Biochemist: The target is transcription elongation factor GreB: MSRYRPPRTAGTPLITPEGAARLRAELHELWHVRRPQVTQAVSEAAALGDRSENAEYIYGKKMLREIDSRVRFLRKRLENLKVVGERPADPNRVYFGAWVTLEDEDGEQARYRIVGPDELDLRNNQISIDSPLARALVGKELDAEVLVRTPAGEKLWFVVEIEYPPAP

The starting minibinder is: MSEKERAEAIMKKIAHNFKEPGFDKESQKKVIELEDKVDEFETVEELKKEAEKLGLGKLAEQSIEEVEKELQ

Structural biologist: All structures and outcomes here are computed predictions, with no experimental check.

Biochemist: The first step is D39L, in binder helix 2. The starting design has no reliable placement, so Asp39 has no assignable contacts. Might this variant be expected to bind more poorly?

Structural biologist: Yes, poorer binding is expected. The placement stays uncertain, so contacts cannot explain why.

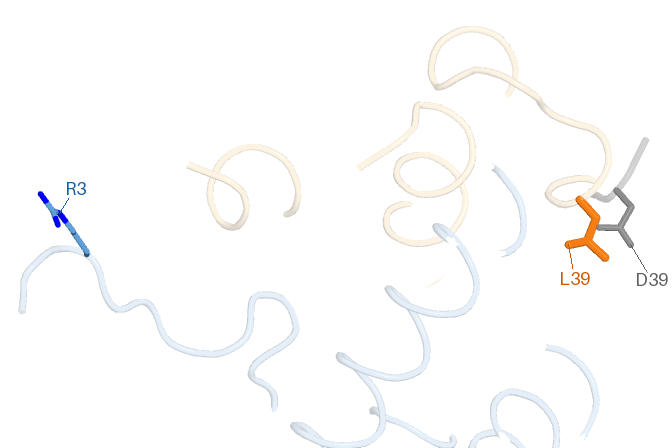
D39L is shown with target Arg3, with the old side chain gray, the new one orange and the target's residues blue. Only one of the repeated predictions is pictured each time, with dashes for its possible hydrogen bonds; the text follows the consensus of the predictions, so the two can differ.

Biochemist: Binder Asp36, also in helix 2, likewise has no defined partner. In what direction, if any, would D36L move binding?

Structural biologist: Downward, in the prediction. Exchanging this acid for a hydrophobic side chain also yields no trustworthy pose to interpret.

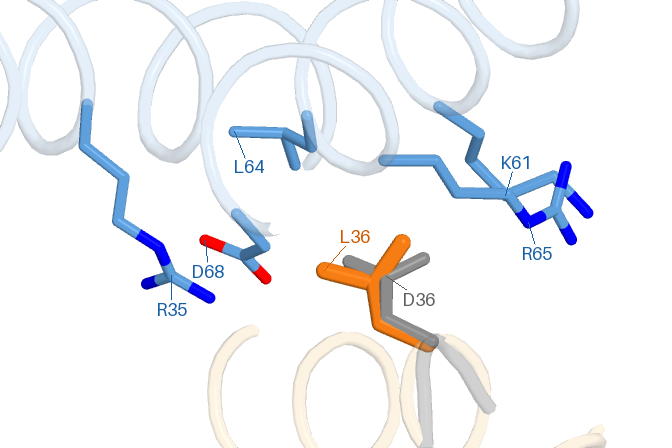
D36L is shown with target Arg35, Lys61, Leu64, Arg65 and Asp68, with the old binder laid onto the new pose.

Biochemist: Q28R replaces a helix 2 glutamine whose contacts are equally uncertain. Is this variant a stronger binder than the start?

Structural biologist: No, it is predicted to be weaker, and its docking remains unresolved. The start is still the current lead.

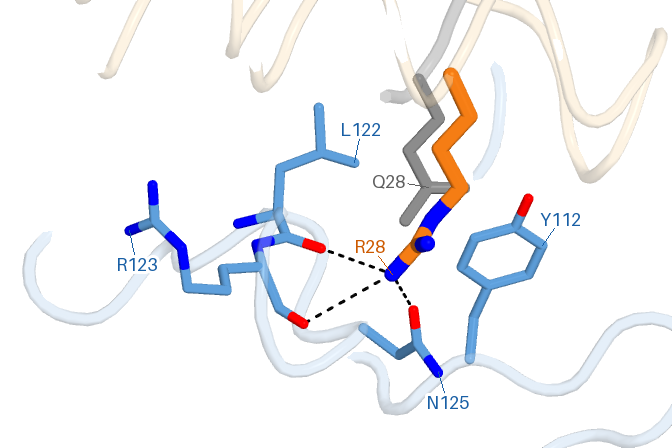
Q28R is shown with target Tyr112, Leu122, Arg123 and Asn125.

Biochemist: Imagine changing only Lys19, in the binder's loop after helix 1, again without known contacts. How would the affinity of K19P compare?

Structural biologist: Predicted affinity is higher, making this the current lead. A credible pose appears, with Pro19 against target Ile127 and Leu133. Proline restricts the backbone and offers a nonpolar ring, so it may both organize the loop and suit that hydrophobic patch.

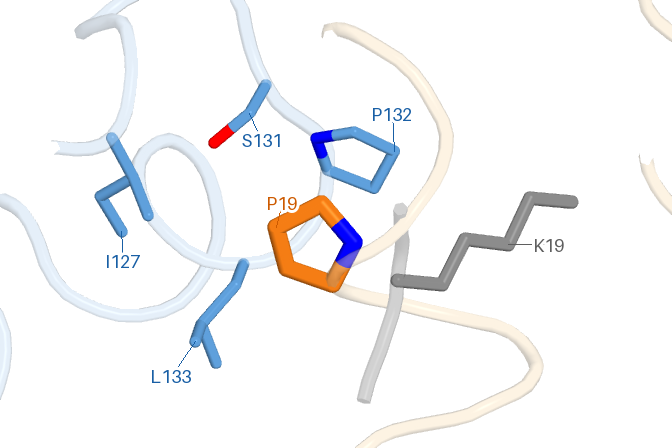
K19P is shown with target Ile127, Ser131, Pro132 and Leu133.

Biochemist: With K19P kept, Ile32 in binder helix 2 rests against target Leu122 and Arg123. Might I32Y bind more poorly?

Structural biologist: Yes, much poorer binding is expected, and the pose becomes uncertain. Tyrosine's large ring probably cannot fit where the compact isoleucine sits.

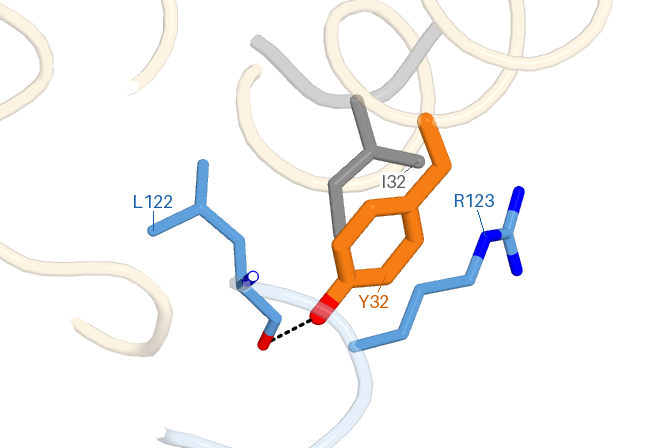
I32Y is shown with target Leu122 and Arg123.

Biochemist: Binder Gln28 now hydrogen bonds to target Tyr112, Asn125 and the backbone of Leu122. Which way, if any, would Q28G move binding?

Structural biologist: Predicted binding goes down, with no dependable placement. Glycine removes the amide behind those bonds and may also loosen the helix.

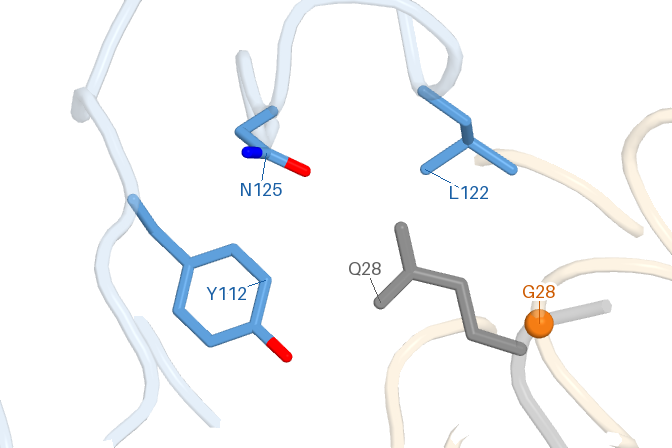
Q28G is shown with target Tyr112, Leu122 and Asn125.

Biochemist: Q28L replaces that same hydrogen-bonding glutamine with leucine. Is it a stronger binder than the current lead?

Structural biologist: No, it is modelled as weaker. Leu28 only grazes the same target residues, and binder Phe23 loses contact with target Trp157. Similar bulk apparently cannot substitute for the amide's hydrogen bonds.

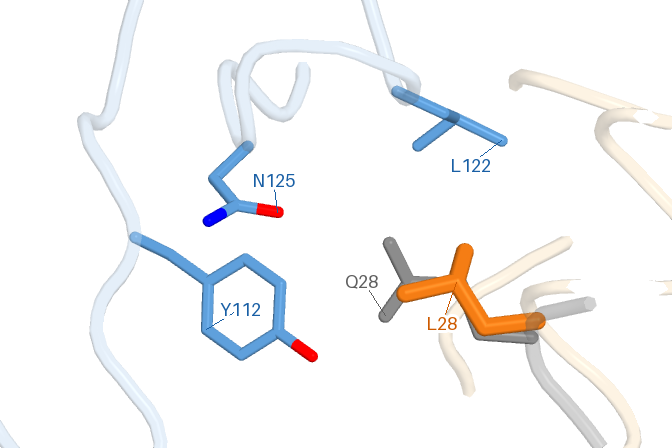
Q28L is shown with target Tyr112, Leu122 and Asn125.

Biochemist: Val31, in binder helix 2, leans on target Leu122. Imagine V31R as the only replacement. How would affinity compare?

Structural biologist: Computed affinity is far lower, and the binder has no settled position. A long, charged side chain is probably a poor neighbor for that leucine.

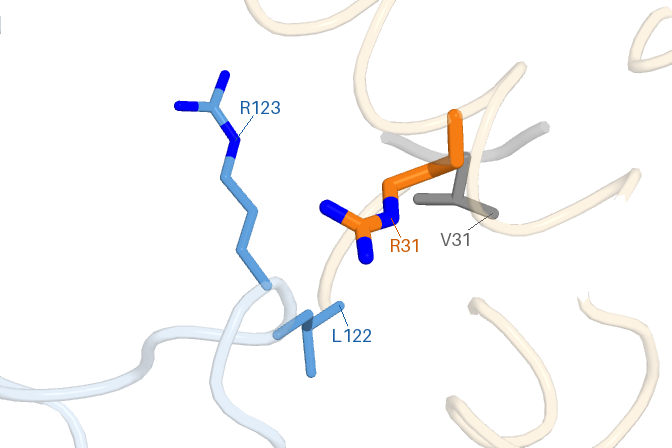
V31R is shown with target Leu122 and Arg123.

Biochemist: Back to binder Ile32, which lies against target Leu122 and Arg123. Might I32K be expected to weaken binding?

Structural biologist: Yes, a large loss is expected, with no reliable pose. Lysine gives up branched hydrophobic packing and may be repelled by the arginine. Together with the tyrosine result, this suggests that both shape and chemistry matter here.

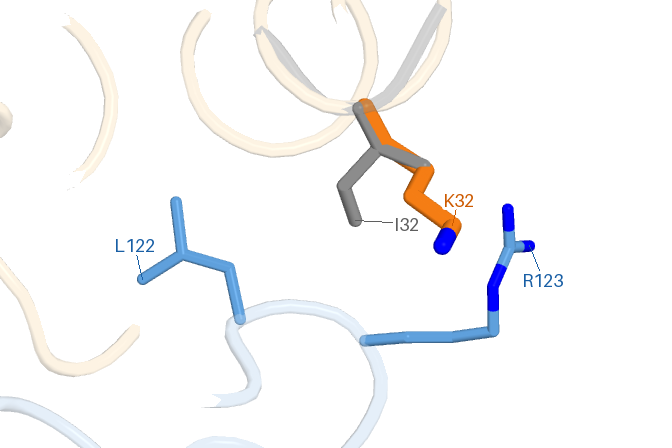
I32K is shown with target Leu122 and Arg123, with the variant laid onto the earlier design's pose.

Biochemist: Q28E puts an acid in place of the amide that bonds to target Tyr112, Leu122 and Asn125. In what direction, if any, would binding move?

Structural biologist: Sharply downward, by prediction, and the docking turns doubtful. Glutamate keeps the shape but adds charge and cannot donate a hydrogen bond to a backbone carbonyl. Glycine and leucine also lack a side-chain donor, which may be the shared problem.

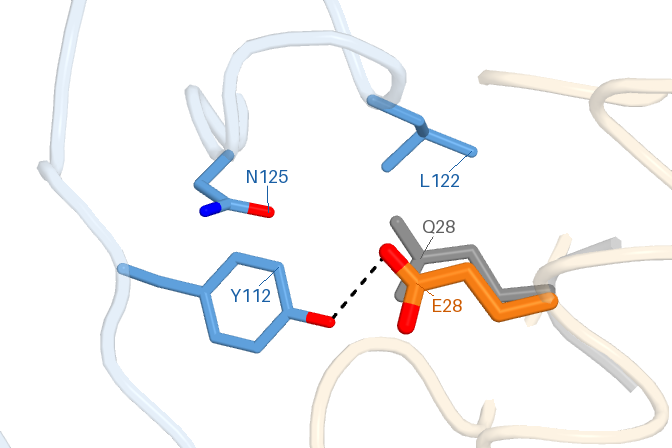
Q28E is shown with target Tyr112, Leu122 and Asn125.

Biochemist: His16, in binder helix 1, only brushes target Leu120, Ser128, Ser131 and Pro132. Is H16E a stronger binder than the current lead?

Structural biologist: Yes, it is predicted to be stronger, and it carries forward. Glu16 packs against target Leu120 and Ser128 and hydrogen bonds to that serine, while the backbone of binder Gln72 bonds to target Arg5. These gains plausibly outweigh the like charge of nearby target Asp130.

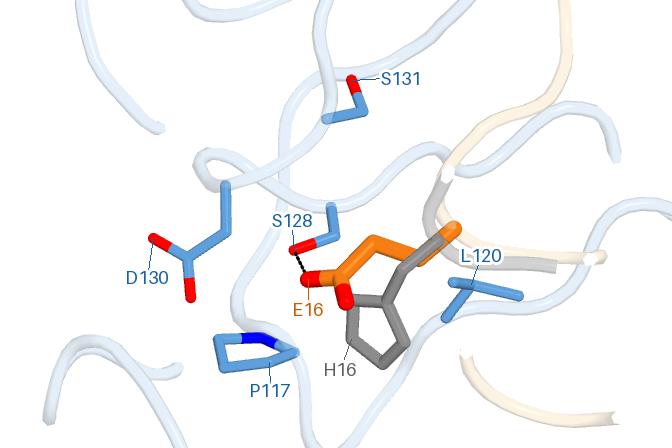
H16E is shown with target Pro117, Leu120, Ser128, Asp130 and Ser131.

Biochemist: Pro21, in the binder's loop, touches target Val148. Imagine a version differing from the current lead only by P21W. How would its affinity compare?

Structural biologist: Lower affinity is predicted. Trp21 meets target Pro151, and some packing is gained elsewhere, but hydrogen bonds from binder Gln28 to target Tyr112 and from binder Gln72 to target Arg5 disappear. Losing proline's small, rigid ring may disturb how the loop sits.

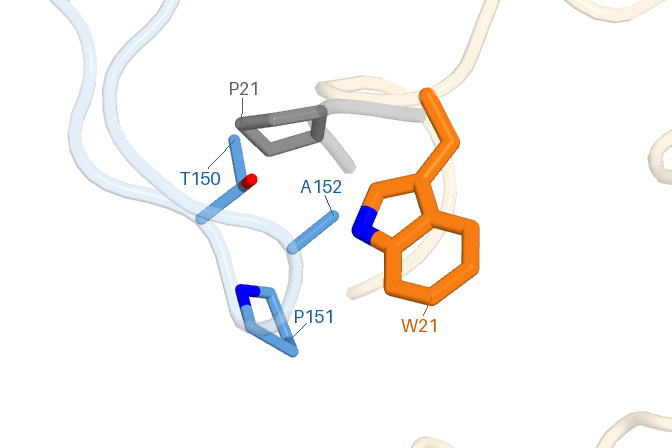
P21W is shown with target Thr150, Pro151 and Ala152, with the old binder laid onto the new pose.

Biochemist: Gln62, in binder helix 4, has no consistent target contact. Might Q62F bind more poorly?

Structural biologist: No, predicted binding is similar, and the current lead stays. Phe62 reaches target Pro151, binder Pro21 gains target Gly153 and Glu154, and the binder's tail trades one backbone hydrogen bond for another. The extra contact seems to add little.

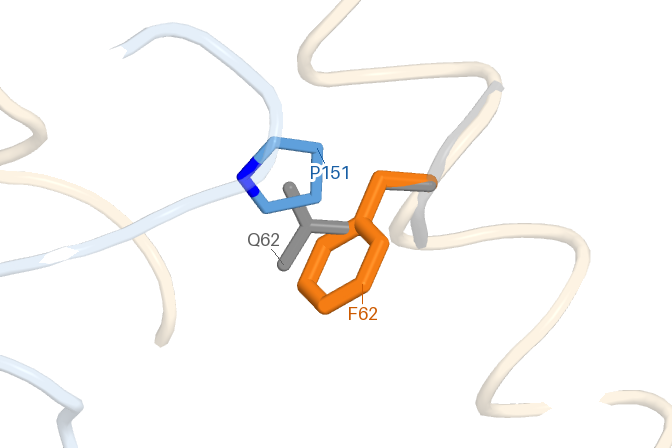
Q62F is shown with target Pro151.

Biochemist: The next step is K12Y+E20Y+E70Y. In the binder, helix 1 Lys12 grazes target Pro117, loop Glu20 skims target Thr150 and Pro151, and helix 4 Glu70 bonds through its backbone to target Arg8. Which way, if any, would binding move?

Structural biologist: Upward, in the prediction, so all three enter the current lead. The pose shifts. Tyr12 lies against target Arg8 and Leu120 and hydrogen bonds to the backbone of target Pro117. Tyr20 meets target Thr150, while Tyr70 packs against and hydrogen bonds to target Thr9. Tyrosine's pairing of a ring with a hydroxyl may help, but this step cannot credit any single replacement.

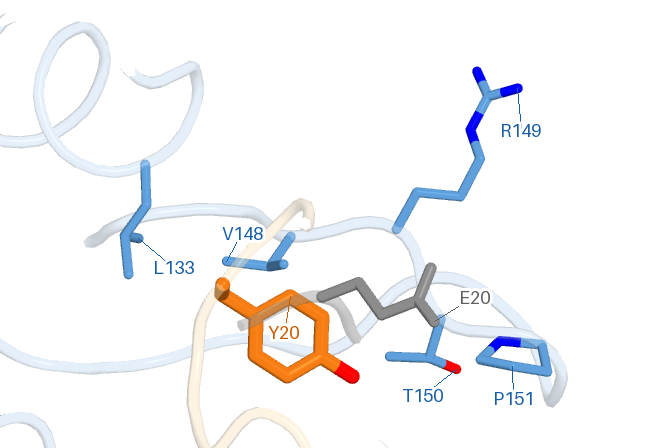
E20Y is shown with target Leu133, Val148, Arg149, Thr150 and Pro151.

Biochemist: Glu35, in binder helix 2, makes no lasting contact. Is E35P a stronger binder than the current lead?

Structural biologist: No, weaker binding is predicted. Pro35 has no steady partner either, but the pose moves and binder Tyr12 loses its bond to target Pro117. Proline lacks the backbone hydrogen a helix needs, so it probably distorts helix 2 and affects the interface indirectly.

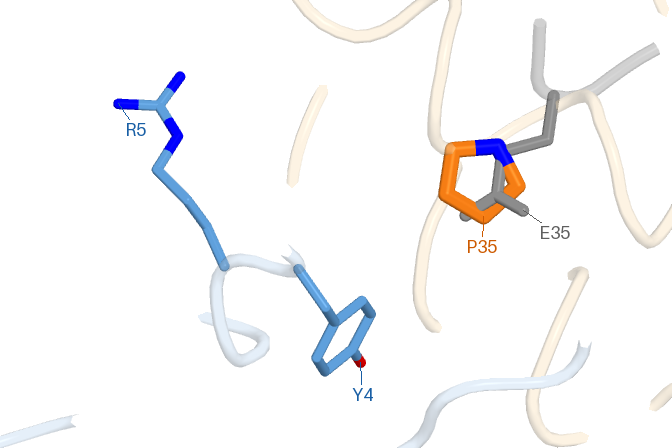
E35P is shown with target Tyr4 and Arg5.

Biochemist: Glu8, in binder helix 1, rests on target Pro6. Imagine E8I alone. How would affinity compare?

Structural biologist: Computed affinity is roughly unchanged, and the replacement is not kept. Ile8 lightly touches target Tyr4 and Arg5, and binder Tyr12 loses its packing against target Arg8. These contacts near the target's amino terminus appear to matter little.

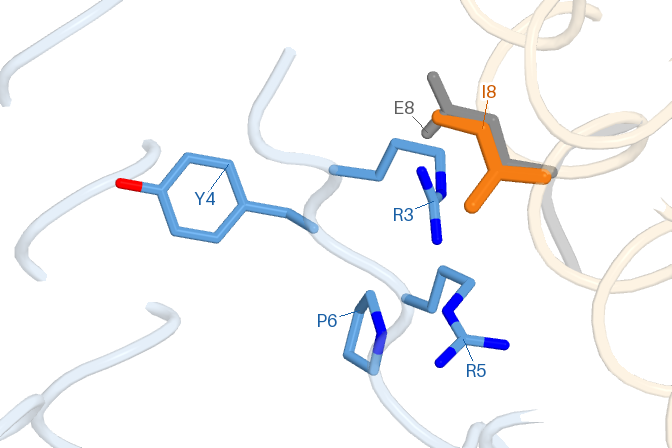
E8I is shown with target Arg3, Tyr4, Arg5 and Pro6.

Biochemist: Binder Tyr20 sits against target Thr150, and Y20E restores the loop's glutamate. Might that variant bind more poorly?

Structural biologist: No, it is expected to bind better and becomes the current lead. In a shifted pose, Glu20 contacts target Thr150 and Trp157 and forms a salt bridge with target Lys155, although binder Gln28 loses its bond to target Tyr112. The charge pairing may explain the gain. It also suggests that the earlier improvement comes from Tyr12, Tyr70 or both in the binder.

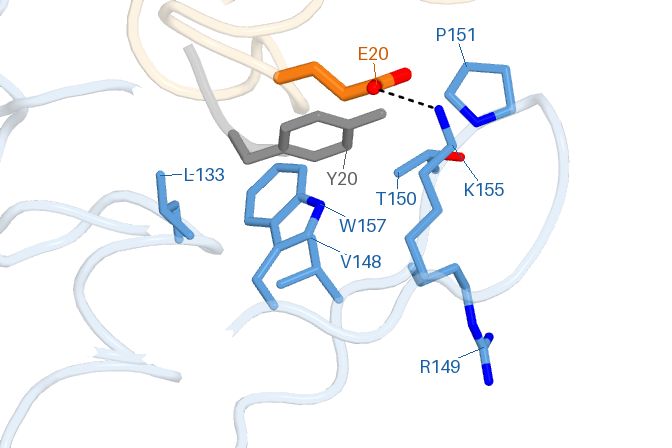
Y20E is shown with target Leu133, Val148, Arg149, Thr150, Pro151, Lys155 and Trp157.

Biochemist: Binder Pro21 now nestles against target Tyr112, Ile127 and Leu133, with its backbone hydrogen bonded to that tyrosine. Is P21Y a stronger binder?

Structural biologist: No, it is computed to be weaker. The pose changes, Tyr21 lies on target Pro151 instead, and binder Glu20 loses its salt bridge. Like tryptophan, tyrosine may be too bulky to preserve the loop's fit.

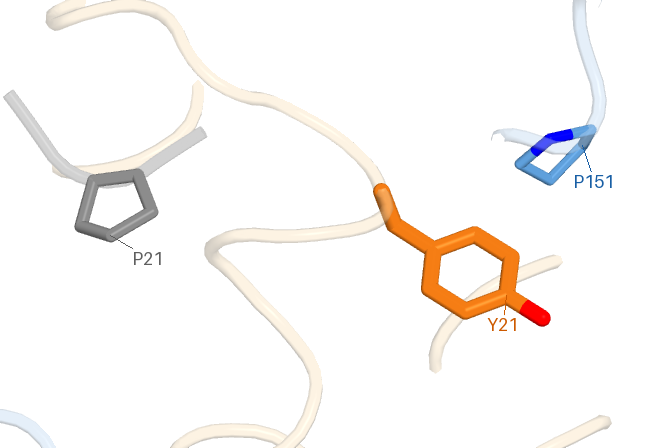
P21Y is shown with target Pro151, with the old binder laid onto the new pose.

Biochemist: Imagine A15L+P21V+V31W. Ala15, in binder helix 1, touches target Leu120 and Leu122, binder Pro21 occupies the patch by target Tyr112, and binder Val31 meets target Leu122. How would affinity compare?

Structural biologist: Predicted affinity is far lower. In an altered pose, Leu15 scarcely reaches target Leu120, Val21 contacts target Tyr112, Leu133 and Trp157, and Trp31 stays on target Leu122. Binder Tyr12 loses its hydrogen bond, and binder Phe18 and Glu20 lose packing. Crowding around the target leucines is plausible, though no single replacement can be blamed.

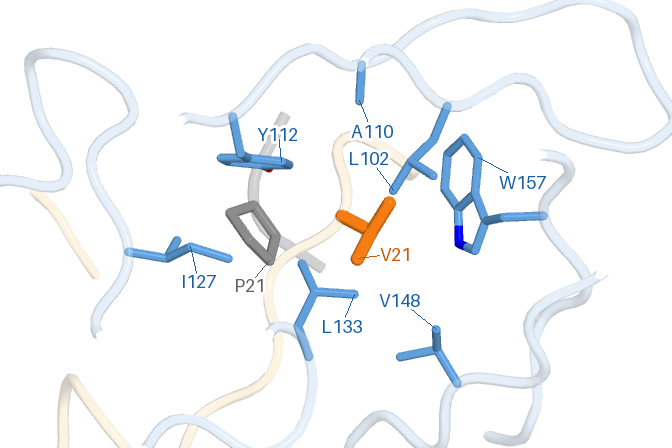
P21V is shown with target Leu102, Ala110, Tyr112, Ile127, Leu133, Val148 and Trp157.

Biochemist: Which design ranks best overall?

Structural biologist: The one carrying K12Y+H16E+K19P+E70Y, with a confidently modelled interface and far better predicted binding than the start: MSEKERAEAIMYKIAENFPEPGFDKESQKKVIELEDKVDEFETVEELKKEAEKLGLGKLAEQSIEEVEKYLQ

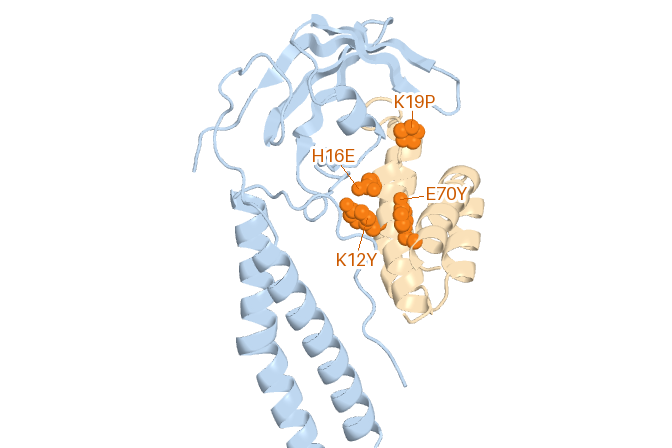
The whole final complex shows the target in pale blue and the binder in pale orange, with side chains that differ from the start as orange spheres.

Biochemist: What does this target want from a binder?

Structural biologist: The predictions favor close nonpolar packing around target Leu122, supplied by binder Ala15, Phe18, Val31 and Ile32. In the loop, they favor a small, rigid Pro21 against target Tyr112, Ile127 and Leu133, while binder Phe23, never varied here, covers the strand surface that includes target Leu102 and Trp157. Binder Pro19 is favored too, perhaps for loop shape, since it is not among the final contacts.

Around that core, they favor matched polar groups on the binder: Gln28's amide for target Asn125 and the Leu122 backbone, Glu16 for target Ser128, and the acids Glu20 and Asp36 for target Lys155 and Arg123, respectively. Binder Tyr12 bonds to the backbone of target Pro117, though its benefit is not separated from that of binder Tyr70.

They disfavor positive charge at binder positions 31 and 32, large aromatics at 21 and 32, loss of the amide at 28, and proline within helix 2 at 35.